Researcher: The target is a 3-dehydroquinate synthase C-terminal domain-containing protein from the Parcubacteria group: MGSLSSEQVVDGLGEILKAGLIKDPSILSLLKKEKISTLIKSKHLESLIKKAIQVKAYYIDQDFKDTGVRQILNFGHTIGHALELKYKISHGRAVLIGMLQELKLAETLGKTLPIIRRDLISLIENLGIKIDRKLTPDVKTLLHDKKLAGKYIALPIIMRPGKAKLLKLNFKEVVKALKTLRL

The starting design is a 73-residue minibinder: MSLFSSDSEESRISSLISAMEALMSQATTPEDIKAFLLSHPDFREALLKDPEWKSVLRRLFGDDFDSSSDDDD

Predicted starting complex, target first:
Amino acid sequence: MGSLSSEQVVDGLGEILKAGLIKDPSILSLLKKEKISTLIKSKHLESLIKKAIQVKAYYIDQDFKDTGVRQILNFGHTIGHALELKYKISHGRAVLIGMLQELKLAETLGKTLPIIRRDLISLIENLGIKIDRKLTPDVKTLLHDKKLAGKYIALPIIMRPGKAKLLKLNFKEVVKALKTLRL
Amino acid sequence: MSLFSSDSEESRISSLISAMEALMSQATTPEDIKAFLLSHPDFREALLKDPEWKSVLRRLFGDDFDSSSDDDD
């Protein structure tokens, strides 16, 4: 049985921050004044885990009424999975970087405001988490099994902190934006 | 010493983080969330005391808890 390490908390924060961006902005408010070191010792970590699970439960519940809406839970995981495979970084770190790159992608496509990505970078840095902003996904990995007869791809887009929507986006425009992606 | 938490509390939080990551990173059904909560009873009890959470759980799982105790309710 291992003690709770800062790296384990970082791994969990990927999913926690995702939950904050897609649905529950109180997660982001709680994290704004934290460091990894203080978070390990605080009661806030269990509360954050509770909130993240609630966000997951919310979208699964909503999916019964609006089939497909649970795809919002994939925010950060499309690019994150490709980064995880390519660089063999932890899942949570891959999701953190994946969210930043998916925000930049949406920004490049004119679908989200740049301030959202800049604020997330500031929050991650204030927590004391170092991320490698030079990592690039393998575009072929991202596009595997994404060939579409309808010429569109559905992506989770952050409209504002705590509010996400699935948008159908032109596949070729997404590919072009991916090839110019830079944090 | 950089840590001042008890070993049992850190072990509980470490297990909870690992389980949360597994739950959040997979395609899930309401049954997967139910299984998670059943395997973490202290966490489940804390969530059930929150009225907003109790409402979410009731929508997802129905009265599984209450149906097994309907004669008492």
């Amino acid at each position: 049985m291992g003690s709770l390490s800062s790296e384990q908390v970082v791994d969990g924060l990927g999913e926690i921050l995702k939950a904050g961006l897609i649905k529950d902005p109180s997660i982001l408010s709680l994290l704004k004044k934290e460091k990894i070191s203080t978070l390990i010792k605080s009661k806030h970590l269990e509360s954050l885990i509770k909130k993240a699970i609630q966000v997951k439960a919310y979208y699964i519940d909503q999916d019964f009424k609006d089939t497909g809406v649970r795809q919002i839970l994939n925010f950060g995981h499309t690019i994150g999975h490709a980064l995880e495979l390519k660089y063999k970084i932890s899942h949570g770190r891959a999701v953190l970087i994946g969210m930043l790159q998916e925000l930049k992608l949406a920004e490049t496509l004119g679908k989200t405001l740049p301030i959202i990505r800049r604020d997330l970078i500031s929050l991650i840095e204030n927590l004391g988490i170092k991320i490698d902003r030079k990592l690039t996904p393998d575009v072929k990995t991202l596009l595997h099994d994404k060939k579409l007869a309808g010429k569109y791809i559905a992506l989770p887009i952050i409209m504002r902190p705590g509010k996400a929507k699935l948008l159908k986006l032109n596949f070729k425009e997404v590919v072009k934006a991916l090839k110019t992606l830079r944090l | 010493m950089s840590l001042f938490s008890s070993d049992s509390e850190e072990s509980r939080i470490s297990s909870l983080i690992s389980a949360m990551e597994a739950l959040m990173s997979q395609a899930t059904t309401p049954e997967d969330i139910k299984a998670f909560l059943l395997s973490h009873p202290d966490f489940r009890e804390a969530l059930l005391k929150d009225p907003e959470w109790k409402s979410v759980l009731r929508r997802l799982f129905g009265d599984d808890f209450d149906s097994s105790s309907d004669d008492d309710d």

Where do they meet?

Modeller: Binder helix 1 lies along target L4, Q8, G12, I49 and I53. The following loop reaches target K56 and R70, and helices 2 to 4 cover the target helix from K50 to D61. All structures and binding outcomes here are computed, not measured.

Researcher: The first step makes E21A, M24D and W53M. Binder E21 touches target D11 and G12; M24 touches target E15, A52 and K56; W53 touches target Q54 and A57. Is this worth synthesizing for tighter binding?

Modeller: Probably not; predicted binding looks unchanged. A21 only grazes the target and D24 loses steady contact, while M53 keeps both partners. Relieving repulsion from target D11 may offset the lost packing.

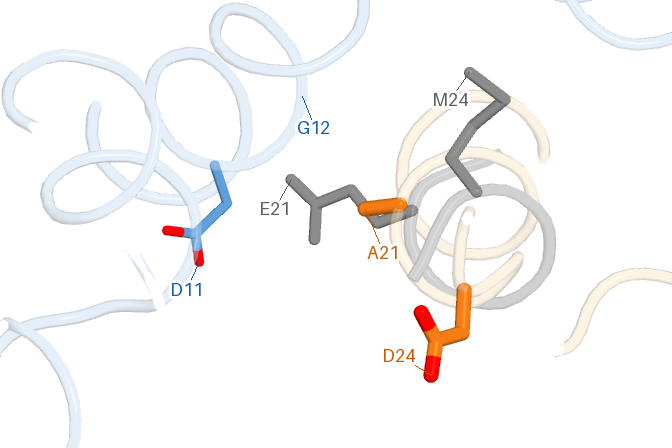
M24D and E21A near target D11 and G12, with the old binder overlaid on the new pose, old side chains gray, new ones orange and target residues blue. In every panel, a dashed line is a polar contact in that particular model; a bond that most other predictions lack is treated as absent in the text.

Researcher: Do R12K and W53M make a better binder? Binder R12 forms a salt bridge with target E46.

Modeller: No, the predictions are on par. K12 only brushes target E46 and M53 keeps target Q54. A new hydrogen bond from binder D50 to that glutamine may compensate.

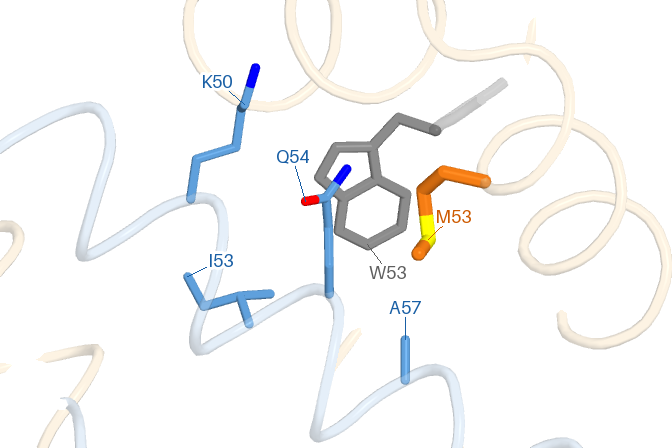
W53M beside target K50, I53, Q54 and A57.

Researcher: Do S25D, I33P and F43N undermine the design? Binder S25 touches target H91, I33 touches target A57 and I60, and F43 touches target K50 and I53.

Modeller: Yes, predicted binding is far worse, with no reliable placement. Proline may disrupt helix 2 and asparagine gives up hydrophobic surface, but their effects cannot be separated from S25D's.

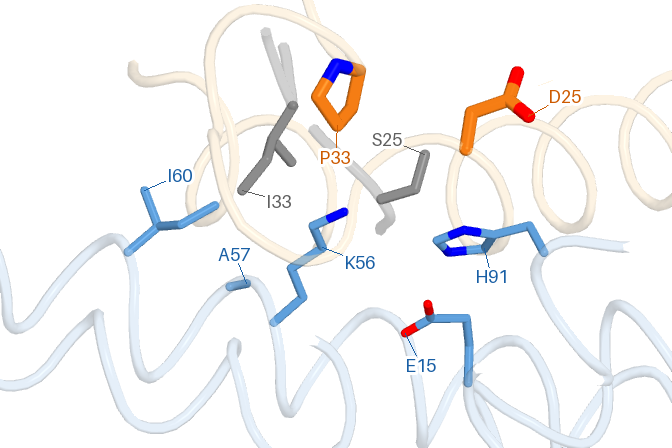
S25D and I33P with target E15, K56, A57, I60 and H91.

Researcher: Is L23G worth making? L23, in helix 1, rests against target I53, and its backbone hydrogen-bonds to target K56.

Modeller: No, it is predicted to bind far worse, and its position is uncertain. Glycine removes the hydrophobic side chain and probably loosens the helix.

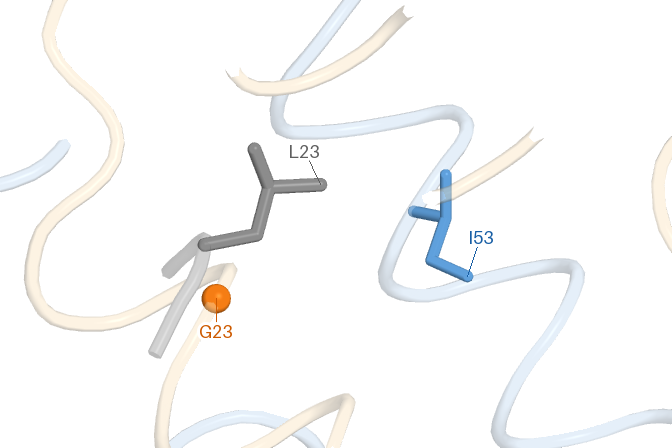
L23G beside target I53.

Researcher: Do L3V and I33F give a better binder? Binder L3 has no steady partner, while I33, in helix 2, touches target A57 and I60.

Modeller: No, it is predicted to be on par with the best design so far. V3 stays unengaged, and F33 keeps both partners and adds target I53. Binder M24 loses its backbone hydrogen bond to target K56, which may cancel the extra packing.

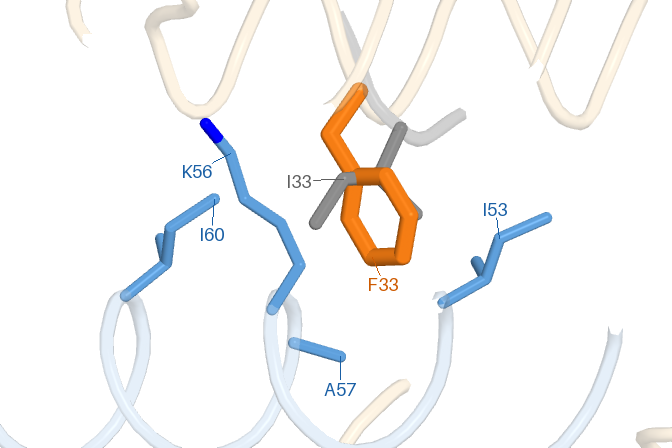
I33F among target I53, K56, A57 and I60.

Researcher: Do L16I and D50K undermine the design? Binder L16 touches target E46 and I49, while loop residue D50 grazes target Q54.

Modeller: Yes, predicted binding is worse. The binder shifts: I16 meets target L4, L45 and E46, binder K50 stays peripheral, and binder M20 loses target I16 and I53. Isoleucine's branching near the backbone may fit helix 1 poorly.

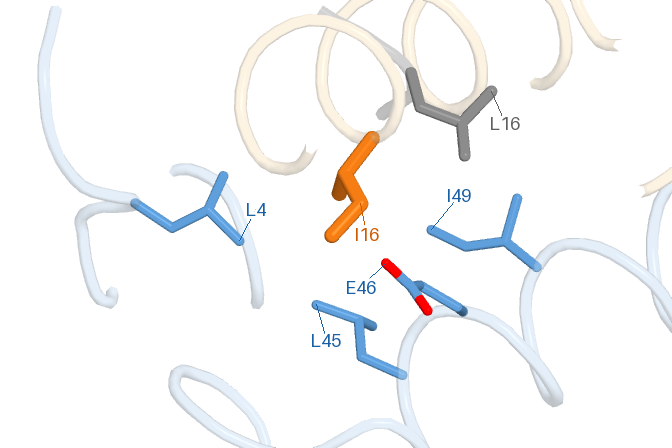
L16I among target L4, L45, E46 and I49.

Researcher: Are E10R and S15P worth synthesizing? Binder E10 touches target L4, and S15 has no steady partner.

Modeller: No, predicted binding weakens. R10 meets target I40 and P15 stays unengaged. The contacts explain little, though proline may strain helix 1.

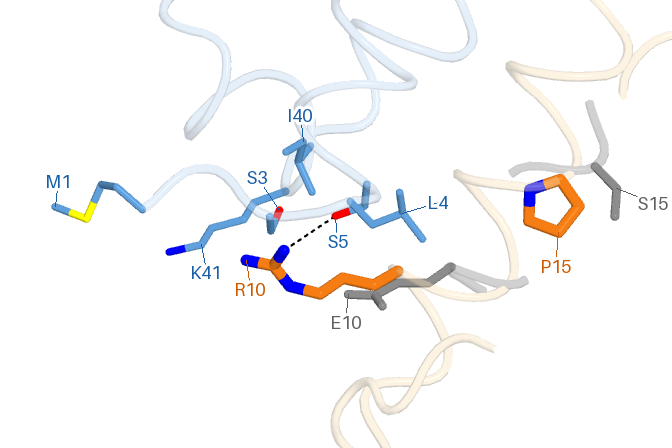
E10R and S15P with target L4, I40 and K41.

Researcher: Is the binder better with L23K, T28S and V56R? Besides L23's contacts, binder T28 hydrogen-bonds to target K56 and R70, and V56 grazes target A57.

Modeller: No, it is expected to be far poorer, with no dependable pose. As with glycine, position 23 loses its leucine, and lysine might also repel target K56. The other changes could contribute.

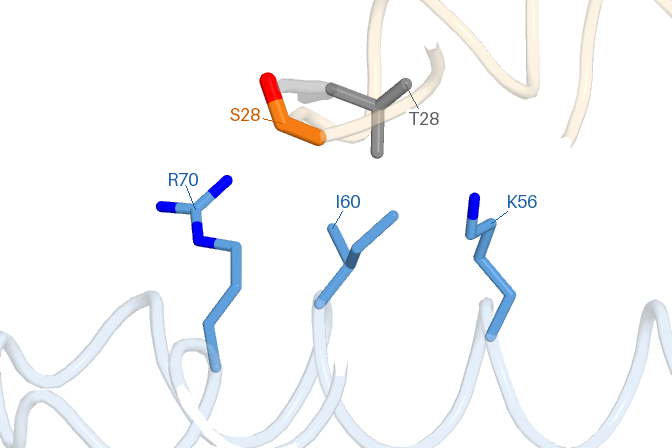
T28S near target K56, I60 and R70.

Researcher: Do S2Q, F43D and W53T undermine the design? Binder S2 has no steady contact, while F43 and W53 together cover target K50, I53, Q54 and A57.

Modeller: Yes, the binder is predicted to be poorer and cannot be placed reliably. Losing both aromatic side chains may weaken packing against that target helix.

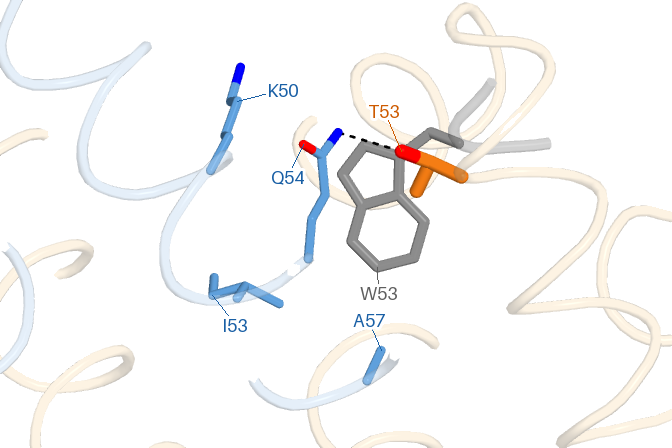
W53T facing target K50, I53, Q54 and A57.

Researcher: Is I17G worth making? Binder I17, in helix 1, touches target Q8.

Modeller: No, modelled binding is worse. G17 only skims target L4, and the shifted binder loses its R12 salt bridge to target E46. Bulk here probably helps seat the helix.

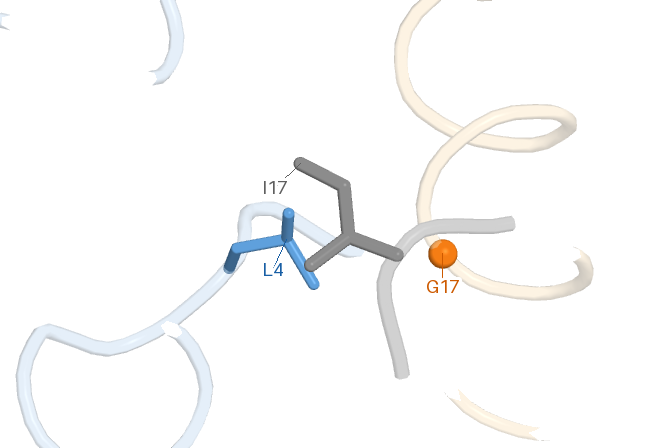
I17G near target L4, with the old binder overlaid on the new pose.

Researcher: Do I13L, S25K and I33T make a better binder? Binder I13 touches target L4, S25 touches target H91, and I33 touches target A57 and I60.

Modeller: No, predicted binding is about the same, so the start remains the best design so far. L13 touches target L4 and E46, K25 grazes target H91, and T33 keeps target I60. Enough packing apparently survives.

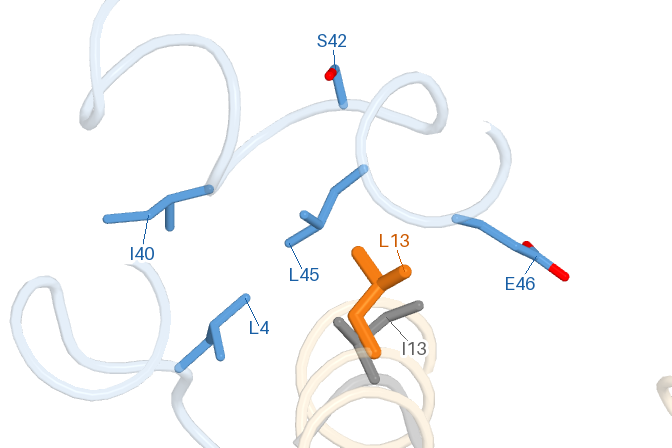
I13L among target L4, I40, L45 and E46.

Researcher: Do I13Q and W53M undermine what the design does well? Again, binder I13 touches target L4, and W53 touches target Q54 and A57.

Modeller: No, they are predicted to build on it, and both changes carry forward. The binder shifts, Q13 meets target I40, and M53 keeps both partners. Binder L16 and M20 gain target L45, and I17 gains target I40. This reseating may explain the gain. W53M appears in two neutral steps, which hints at Q13, but neither change is tested alone.

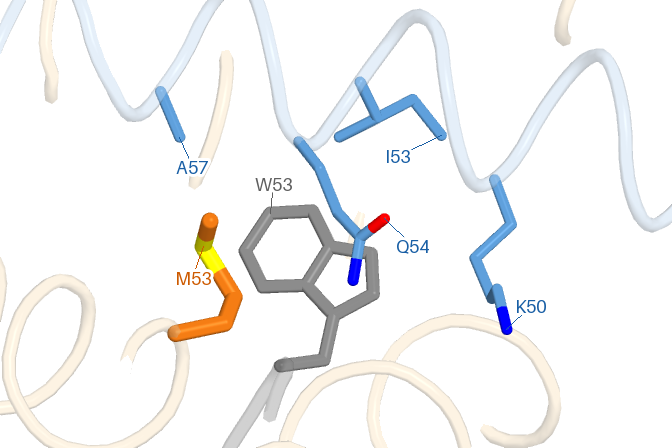
W53M with target K50, I53, Q54 and A57.

Researcher: Are S11E, T28D and L60M worth adding for tighter binding? Binder S11 has no steady partner, T28 now contacts target I60 and R70, and L60 touches target D61 and F64.

Modeller: Yes, likely so; predicted binding improves, and all three are kept. E11 stays free, D28 retains the backbone hydrogen bond to target R70, and M60 meets target A57 as the pose shifts. Aspartate may suit the nearby positive charges, though no change is isolated.

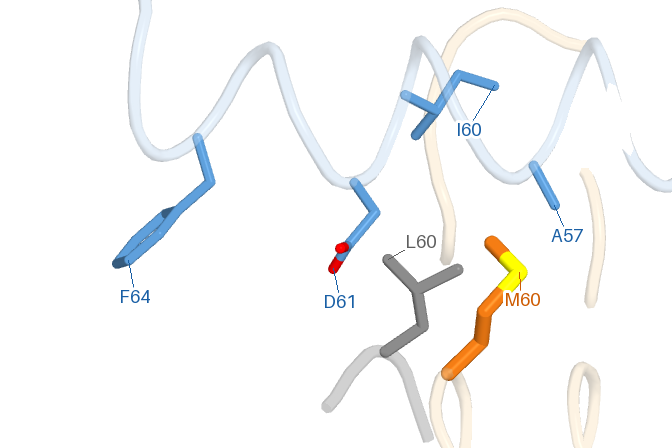
L60M near target A57, I60, D61 and F64.

Researcher: Is the L16F version a better binder? Binder L16 now touches only target E46.

Modeller: No, it is predicted to bind far worse. F16 enters a hydrophobic pocket formed by target L4, V9, G12, I40, L45 and I49, but the binder shifts, Q13 loses target L45 and I17 loses target V9. Reaching the pocket from here seems to pull helix 1 out of position.

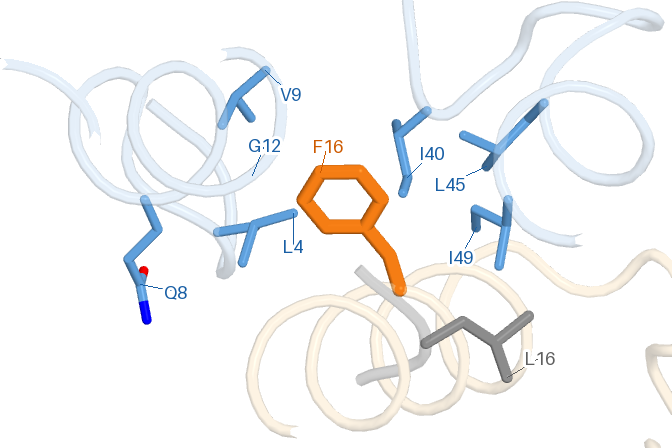
L16F among target L4, V9, G12, I40, L45 and I49.

Researcher: Do S14N and M24L undermine the best design so far? Binder S14 grazes target L4, Q8 and I40, while M24 lies against target E15, A52, I53 and K56.

Modeller: Yes, modelled binding is worse. In a shifted pose, N14 brushes target G2 and L24 moves to target D11 and G12. Displacement may be the cost, but M24 is not clearly essential, since the step containing M24D is neutral.

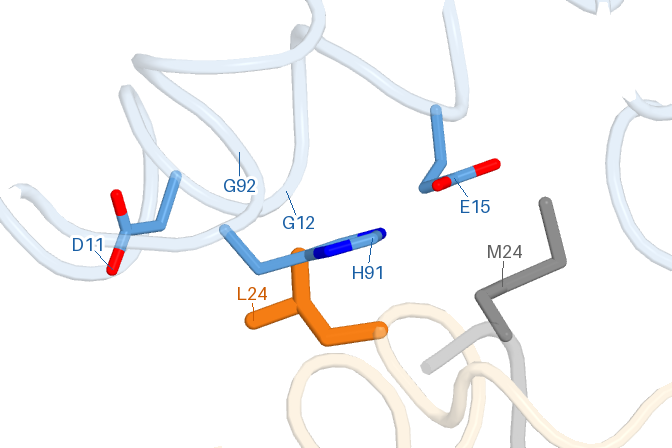
M24L near target D11, G12, E15 and H91, with the old binder overlaid on the new pose.

Researcher: Is I17F worth synthesizing? Binder I17 now touches target V9, G12 and I49.

Modeller: Yes, likely worth it; predicted binding improves, and the change is kept. F17 holds those partners and adds target L4, L39, I40 and L45. It fills much the same pocket as F16, but without moving the binder, probably because position 17 already faces it.

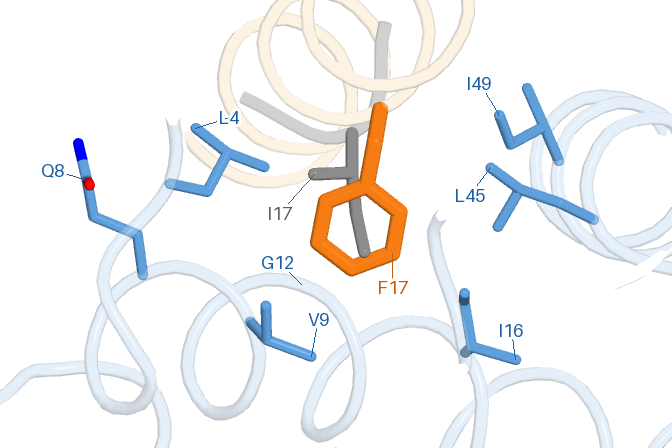
I17F among target L4, V9, G12, L45 and I49.

Researcher: Which design is best overall?

Modeller: The one carrying S11E, I13Q, I17F, T28D, W53M and L60M, predicted to bind far better than the start, with a confidently modelled interface: MSLFSSDSEEERQSSLFSAMEALMSQADTPEDIKAFLLSHPDFREALLKDPEMKSVLRRMFGDDFDSSSDDDD

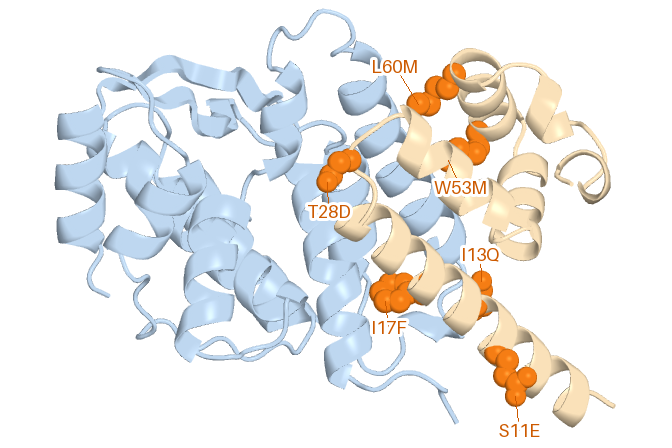
The final complex, with the target pale blue, the binder pale orange and changed side chains as orange spheres.

Researcher: What does this target want from a binder?

Modeller: The predictions favor an intact helix 1 with phenylalanine at 17 in the hydrophobic pocket, Q13 beside target I40 and L45, and binder M20, L23 and M24 around target I53. Hydrophobic side chains at binder 43, 53 and 60 cover the neighboring target surface, while position 33 tolerates phenylalanine or threonine. At the edges, binder R12 and R59 pair with target E46 and D61, and the loop backbone hydrogen-bonds to target K56 and R70.

They disfavor glycine at binder 17 or 23 and phenylalanine at 16. Less certainly, since the changes come in groups, they disfavor helical prolines and a polar residue at 43. Added bulk is favored where it already points into the pocket.